# Fitting a nanobody to an ArsR-type domain

A site that mixes hydrophobic and charged side chains poses a chemical problem: a binder must cover the former without stranding the latter away from water. Here the site was a largely helical surface of an HTH arsR-type domain-containing protein from Kiloniella, and the binder was a nanobody. Every structure and effect on binding below was computed, not measured.

Target sequence: MSNIFKTLGDEGRLRLCLCCFQNPCSVSELSEATGQSQSLTSHNLRHLRDARILVSKKVGRQVHYELADDHIRHVIADMAHHVLEVHD

Starting nanobody: QVQLVESGGGLVQAGGSLRLSCAASGYTDSIFAMGWFRQAPGKEREGVAAMFLFSGLTLYADSVKGRFTISRDKGKNTVYLQMDSLKPEDTATYYCAALSPYGPSLKFDQWGQGTQVTVSS

The two are predicted to dock like this:
């Protein structure tokens, strides 16, 4: 459990998760949406996949990423709601 | 820099509706999220609704869930807040906010001037 929170404790990785919230996304789409380089995006996506926060699938010649399950989705959504209500 | 301009505020009776608009201009290419916050006199500013523009994920404060709807124009950097079933406790100054592309935290750091919403009983 602590490894999941440690992995999510990076702004770049958290932004990638928020981008994948509804639909599977390619590395190129995620790089563009977050403003991270393709190499940094790929590195962060591997980190998230290894922590089982994201899963990957091959779609033609591309790899797409999505949130691993509804549990991960709920954790991220609940924390986003908390941050919205407890505005800093 | 991004400029945010709210419009659509006003006076409305309880149970009524208003639609707020927020137009973003300037360096808008990578706005990550837009949201609505409100502040009543003597109270802290609170989040009302937010949208992450790439994924379409929307968030609502519990106090407005089911009554307020955040939406956007396709292909534009304009977001809306549809406010239905308005209550006197919804009376506040409403601010549009954006999460900038370079913020080190997922924190809204670009703010509009605000628009007044007053709900009379």
């Amino acid at each position: 459990m602590s490894n999941i929170f440690k992995t999510l404790g990076d702004e770049g990785r958290l932004r990638l998760c928020l981008c994948c919230f509804q639909n599977p996304c390619s590395v190129s789409e995620l790089s563009e949406a977050t403003g991270q380089s393709q190499s940094l995006t790929s590195h962060n996506l591997r980190h998230l996949r290894d922590a089982r926060i994201l899963v990957s699938k091959k779609v033609g010649r591309q790899v797409h990423y999505e949130l691993a399950d509804d549990h991960i989705r709920h954790v991220i959504a609940d924390m986003a709601h908390h941050v919205l209500e407890v505005h800093d | 820099q991004v400029q945010l301009v709210e419009s659509g505020g006003g006076l409305v009776q309880a149970g009524g509706s208003l639609r707020l608009s927020c137009a973003a201009s300037g360096y808008t290419d990578s706005i990550f999220a837009m949201g609505w916050f409100r502040q009543a006199p003597g109270k802290e500013r609170e989040g009302v609704a937010a949208m992450f523009l790439f994924s379409g994920l929307t968030l609502y404060a519990d106090s407005v869930k089911g009554r307020f709807t955040i939406s956007r124009d396709k292909g534009k950097n304009t977001v809306y807040l549809q406010m239905d079933s308005l209550k006197p406790e919804d009376t506040a100054t409403y601010y549009c906010a954006a999460l900038s592309p370079y913020g080190p935290s997922l924190k809204f750091d670009q703010w509009g001037q605000g628009t007044q919403v007053t709900v009379s009983s």

Residues are numbered sequentially, not by an antibody scheme. Each design introduced substitutions into the reference, meaning the best nanobody so far, and was compared with it.

## 1. Phe52Ile and Leu59Ala

Taken together, Phe52Ile and Leu59Ala in CDR2 weakened predicted binding. Phe52 had rested on target Leu18, and Leu59 on target Ala80. The nanobody now sat differently, with Ile52 against the target's Ala77, Ala80, His81 and Leu84, and Ala59 against its Leu84 and Glu85. Neither substitution could be blamed individually.

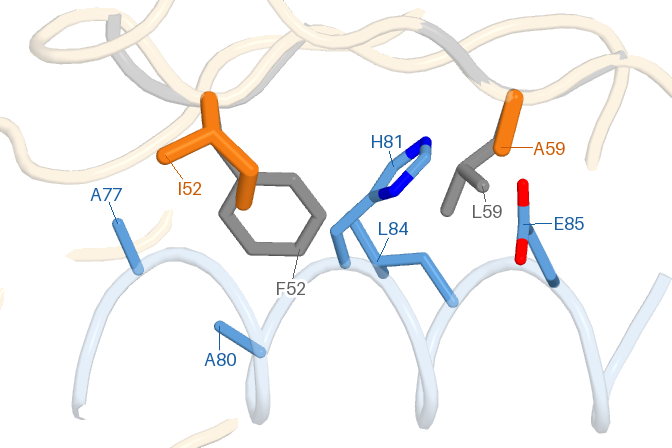
Phe52Ile and Leu59Ala near target Ala80 and Leu84, with the old binder overlaid on the new pose (old side chains gray, new orange, target residues blue). The close-ups each come from a single predicted structure, whose polar contacts are dashed; the text counts only contacts that most of the models share.

## 2. Phe52Glu

Phe52Glu pushed predicted binding sharply downward. The model could not place this design reliably. A carboxylate is costly to strip of water, and probably made a poor replacement for the ring against target Leu18.

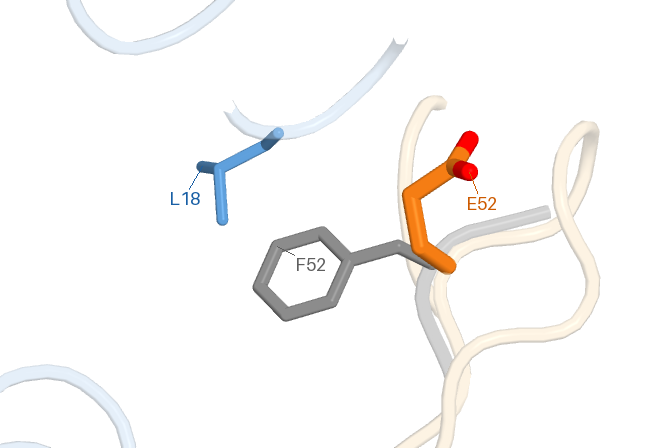
Phe52Glu overlaid on the reference pose, beside target Leu18.

## 3. Leu57Asp

The Leu57Asp mutant was expected to bind far less avidly than the reference. Leu57, in CDR2, had leaned on target Phe21, whereas the mutant found no convincing position. A short, charged side chain presumably could not cover that aromatic surface.

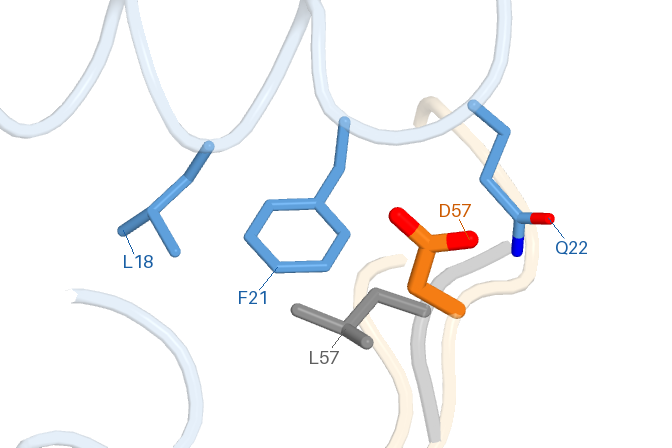
Leu57Asp overlaid on the reference pose, near target Leu18, Phe21 and Gln22.

## 4. Leu59Gln

Taken alone, Leu59Gln gave a variant predicted to bind much less tightly, with no dependable pose. Glutamine is close to leucine in size, which suggests that the contact with target Ala80 needed nonpolar character as well as bulk.

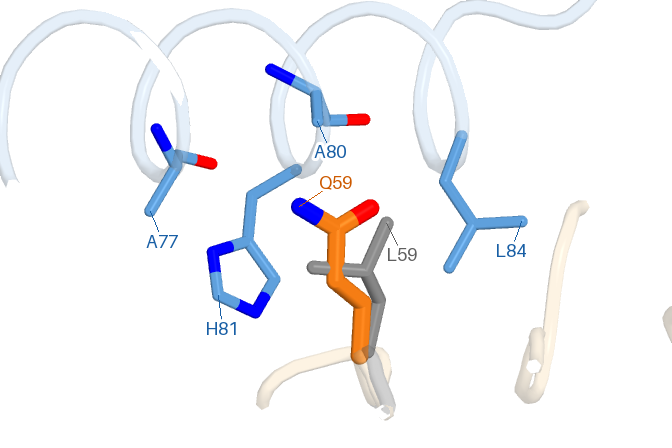
Leu59Gln overlaid on the reference pose, near target Ala80 and His81.

## 5. Ser55Thr

Ser55Thr in CDR2 drove computed binding steeply down and left the docking uncertain. Ser55 had hydrogen-bonded to the backbone of target Leu18 while touching target Cys19. Threonine keeps the hydroxyl, so its extra methyl group may have crowded a tight space.

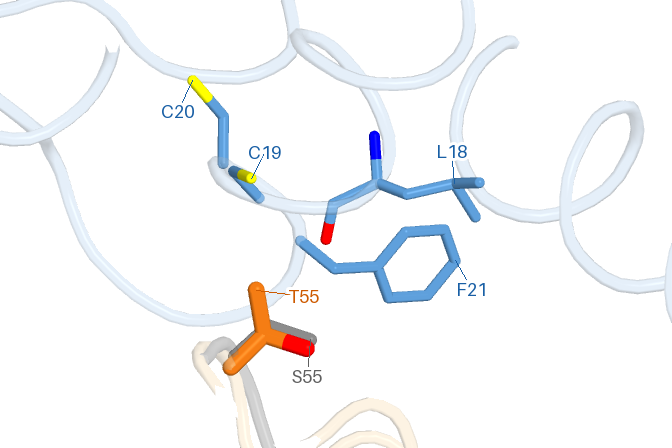
Ser55Thr overlaid on the reference pose, near target Leu18 and Cys19.

## 6. Phe32Ala and Gly103Lys

The mutant carrying Phe32Ala in CDR1 and Gly103Lys in CDR3 was expected to bind far less avidly. Phe32 had lain against the target's Arg15, Leu18 and Cys19, while Gly103 only grazed that arginine. No trustworthy pose emerged. Losing the ring, bringing another positive charge near the arginine, or both could have been responsible.

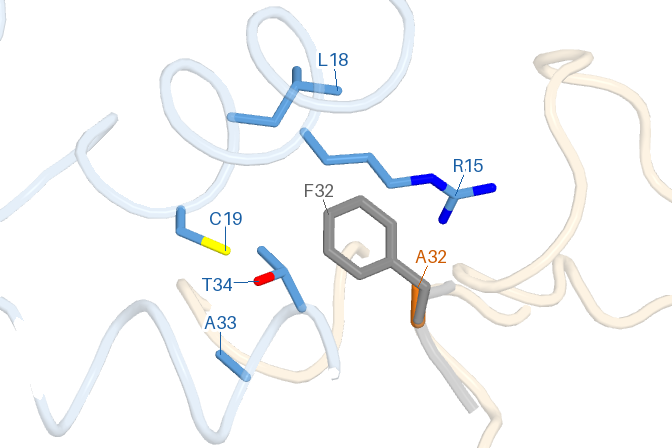
Phe32Ala overlaid on the reference pose, near target Arg15, Leu18 and Cys19.

## 7. Pro101Ile

On its own, Pro101Ile in CDR3 gave a variant predicted to bind more tightly. The proline had made no consistent contact, but isoleucine settled against target Thr34, plausibly burying extra nonpolar surface. This design became the reference.

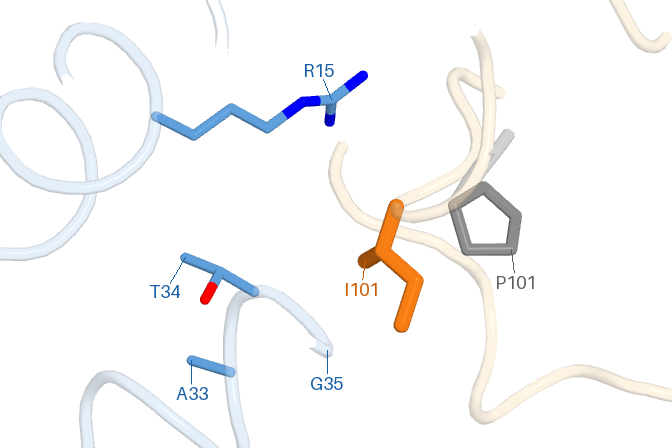
Pro101Ile near target Ala33, Thr34 and Gly35.

## 8. Phe54Ser and Ile101His

Phe54Ser with Ile101His pushed predicted binding far downward. In CDR2, Phe54 had covered the target's Cys19, Cys25 and Ala33, but serine only brushed Cys19 and Ala33. His101 kept the contact with target Thr34 and added hydrogen bonds to the backbone of target Ala33 and Thr34. Elsewhere, nanobody Asp62 lost its backbone bond to target Glu85. The new bonds evidently did not offset the losses.

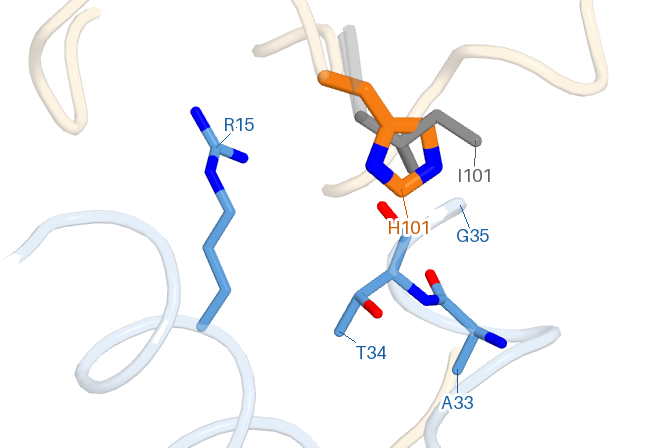
Ile101His near target Ala33 and Thr34.

## 9. Leu106Ser

The Leu106Ser mutant was expected to bind much less avidly and could not be docked with confidence. Leu106, in CDR3, had nestled against the target's Leu14, Arg15 and Leu18, with its backbone bonded to target Glu11. Serine could in principle keep that bond, so lost hydrophobic packing was the likelier cause.

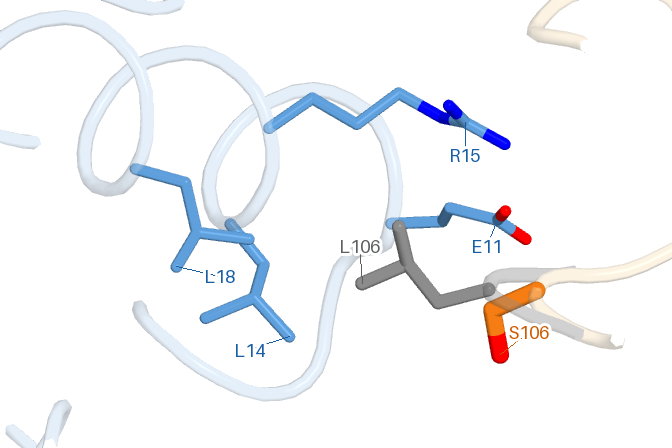
Leu106Ser overlaid on the reference pose, near target Glu11, Leu14, Arg15 and Leu18.

## 10. Leu57Phe

Taken alone, Leu57Phe yielded a variant modelled to bind more tightly. Leucine had engaged only target Phe21, while the ring also reached target Leu18 and Ala77. Together with the aspartate result, this suggested a hydrophobic patch with room for a larger side chain. The new reference carried both Ile101 and Phe57.

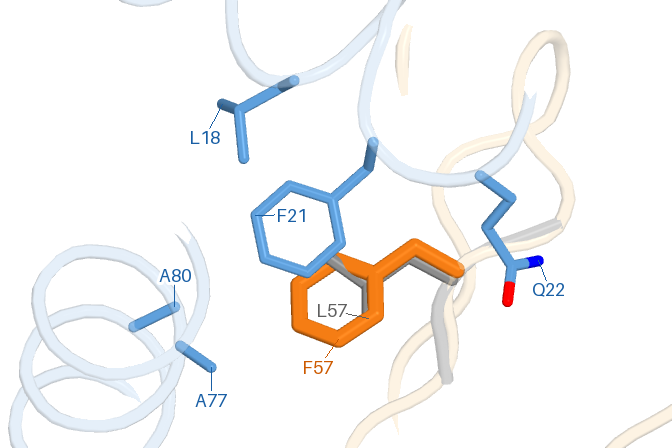
Leu57Phe near target Leu18, Phe21 and Ala77.

## 11. Phe54Ser

Phe54Ser by itself sent computed binding sharply downward. Again, close contact with the target's Cys19, Cys25 and Ala33 dwindled to a light touch on Cys19 and Ala33. Removing this ring was thus enough for a large loss, and may explain design 8 without implicating the histidine.

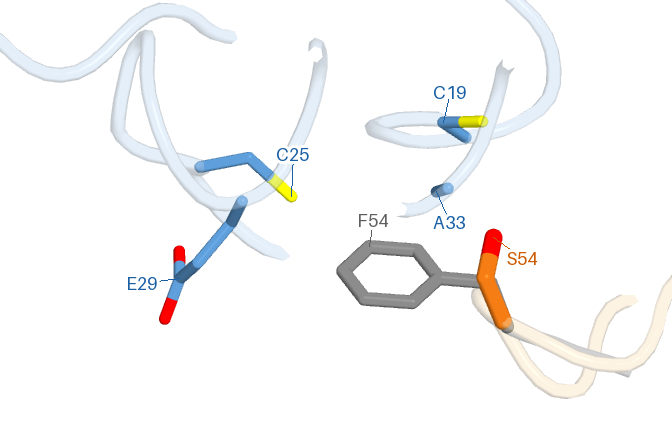
Phe54Ser near target Cys19, Cys25 and Ala33.

## 12. Ser105Arg

The Ser105Arg mutant was expected to bind about as avidly as the reference. Both residues at this CDR3 position hydrogen-bonded to target Arg15 through their backbone, which probably explains why the side chain mattered little. The reference stayed unchanged.

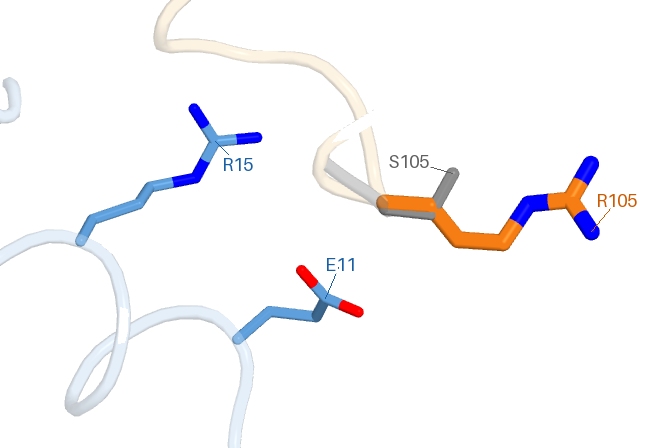
Ser105Arg near target Glu11 and Arg15.

## 13. Gly103Ser

Taken alone, the Gly103Ser variant was predicted to bind roughly as tightly as the reference. Serine preserved the backbone hydrogen bond that Gly103 by now made to target Arg15. Nanobody Ser105 gained a backbone bond to target Glu11, while framework Phe37 lost contact with target Leu84. The substitution was not retained.

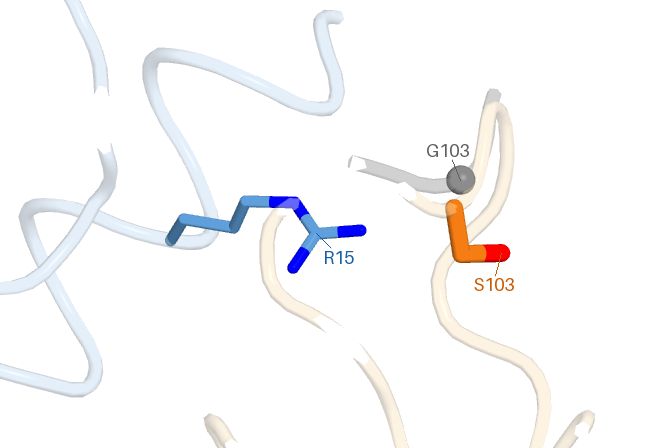
Gly103Ser beside target Arg15.

## 14. Phe32Met and Ser55Tyr

Phe32Met with Ser55Tyr pushed predicted binding far down, leaving no reliable pose. Methionine replaced the ring that lay on the target's Arg15, Leu18 and Cys19. Tyrosine replaced a serine bonded to target Leu18 and, through its own backbone, to target Gln22. Crowding at position 55 would fit the threonine result, although the two effects could not be separated.

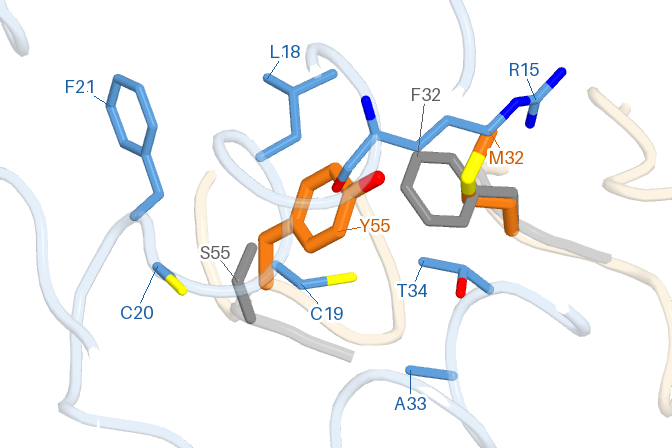
Ser55Tyr and Phe32Met overlaid on the reference pose, near target Arg15, Leu18 and Cys19.

## 15. Phe52Arg and Ser55Thr

The Phe52Arg and Ser55Thr double mutant was expected to bind far less avidly, and its placement was uncertain. Both original residues had contacted target Leu18. Arginine seems ill suited to that nonpolar neighbor, but Ser55Thr alone had already caused a large drop, so the arginine's share was unknown.

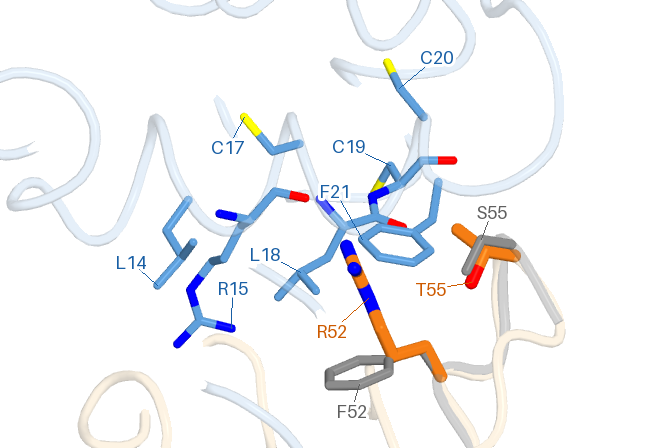
Ser55Thr and Phe52Arg overlaid on the reference pose, near target Leu18 and Cys19.

## 16. Ser105Leu

On its own, Ser105Leu left predicted binding about where it was. Leucine lay against the target's Glu11, Leu14 and Arg15, and its backbone bond moved from Arg15 to Glu11. Nanobody Phe37 and Arg45 gained contact with target Val86, as did Phe54 with target Glu29. However, nanobody Tyr60 and Asp62 lost hydrogen bonds to target His81, and Asp62 also lost its bond to target Glu85. Gains and losses apparently cancelled, and the reference stood.

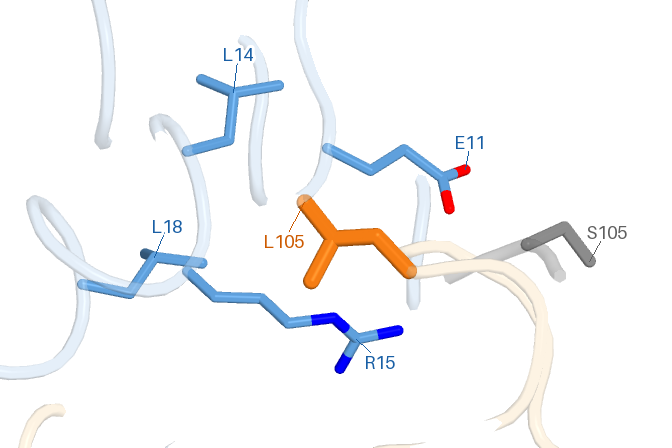
Ser105Leu near target Glu11, Leu14 and Arg15, with the old binder overlaid on the new pose.

## 17. Leu99Asn and Gly103Ser

Leu99Asn with Gly103Ser pushed predicted binding upward. Leu99, in CDR3, had scarcely reached target Arg15, whereas asparagine hydrogen-bonded to it, as an amide oxygen readily does with a guanidinium group. Position 103 kept its backbone bond to the same arginine. Because Gly103Ser alone had been neutral, Asn99 probably supplied the gain, though it might have needed the serine. Both were retained.

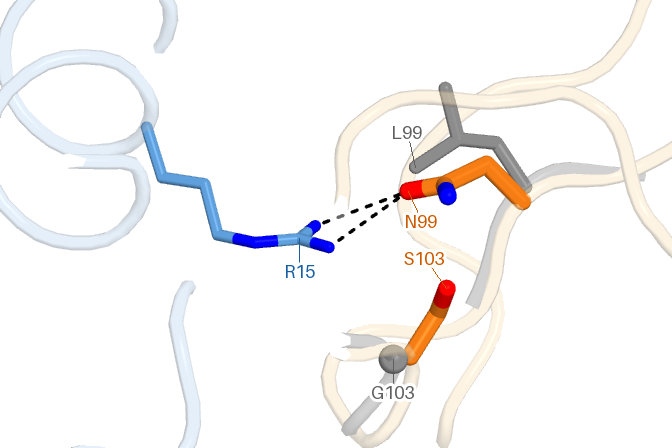
Gly103Ser and Leu99Asn around target Arg15.

## What the predictions favor

The best design combined Leu57Phe, Leu99Asn, Pro101Ile and Gly103Ser. It had a confidently modelled interface and was predicted to bind far better than the starting nanobody.

Final nanobody: QVQLVESGGGLVQAGGSLRLSCAASGYTDSIFAMGWFRQAPGKEREGVAAMFLFSGFTLYADSVKGRFTISRDKGKNTVYLQMDSLKPEDTATYYCAANSIYSPSLKFDQWGQGTQVTVSS

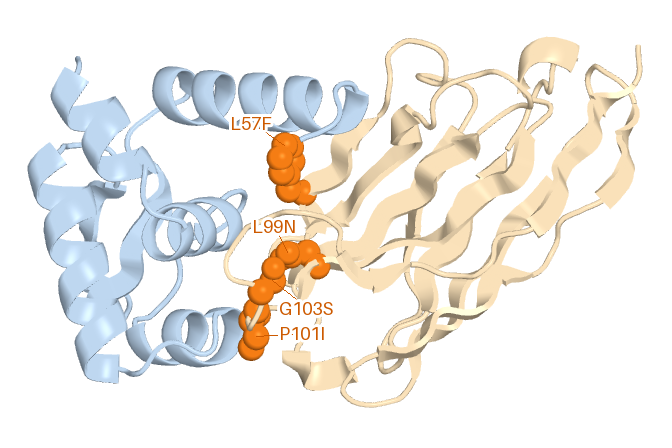
The final complex, with the target pale blue, the nanobody pale orange and the substituted side chains as orange spheres.

The predictions favor large hydrophobic side chains over the target's Leu14, Leu18, Cys19, Phe21 and Ala33, supplied here by nanobody Phe32, Phe52, Phe54, Phe57 and Leu106, although Phe32 was never changed alone. They also favor nonpolar residues at nanobody positions 59 and 101, against target Ala80 and Thr34, and a small serine at position 55 to bond with the target backbone.

Target Arg15 appears best served by neutral hydrogen-bond partners: the nanobody's Asn99 side chain and its backbone at positions 100, 103 and 105. Position 105 tolerated very different side chains. The changes to avoid are enlarging Ser55 and putting polar or charged residues at nanobody positions 52, 54, 57, 59 or 106.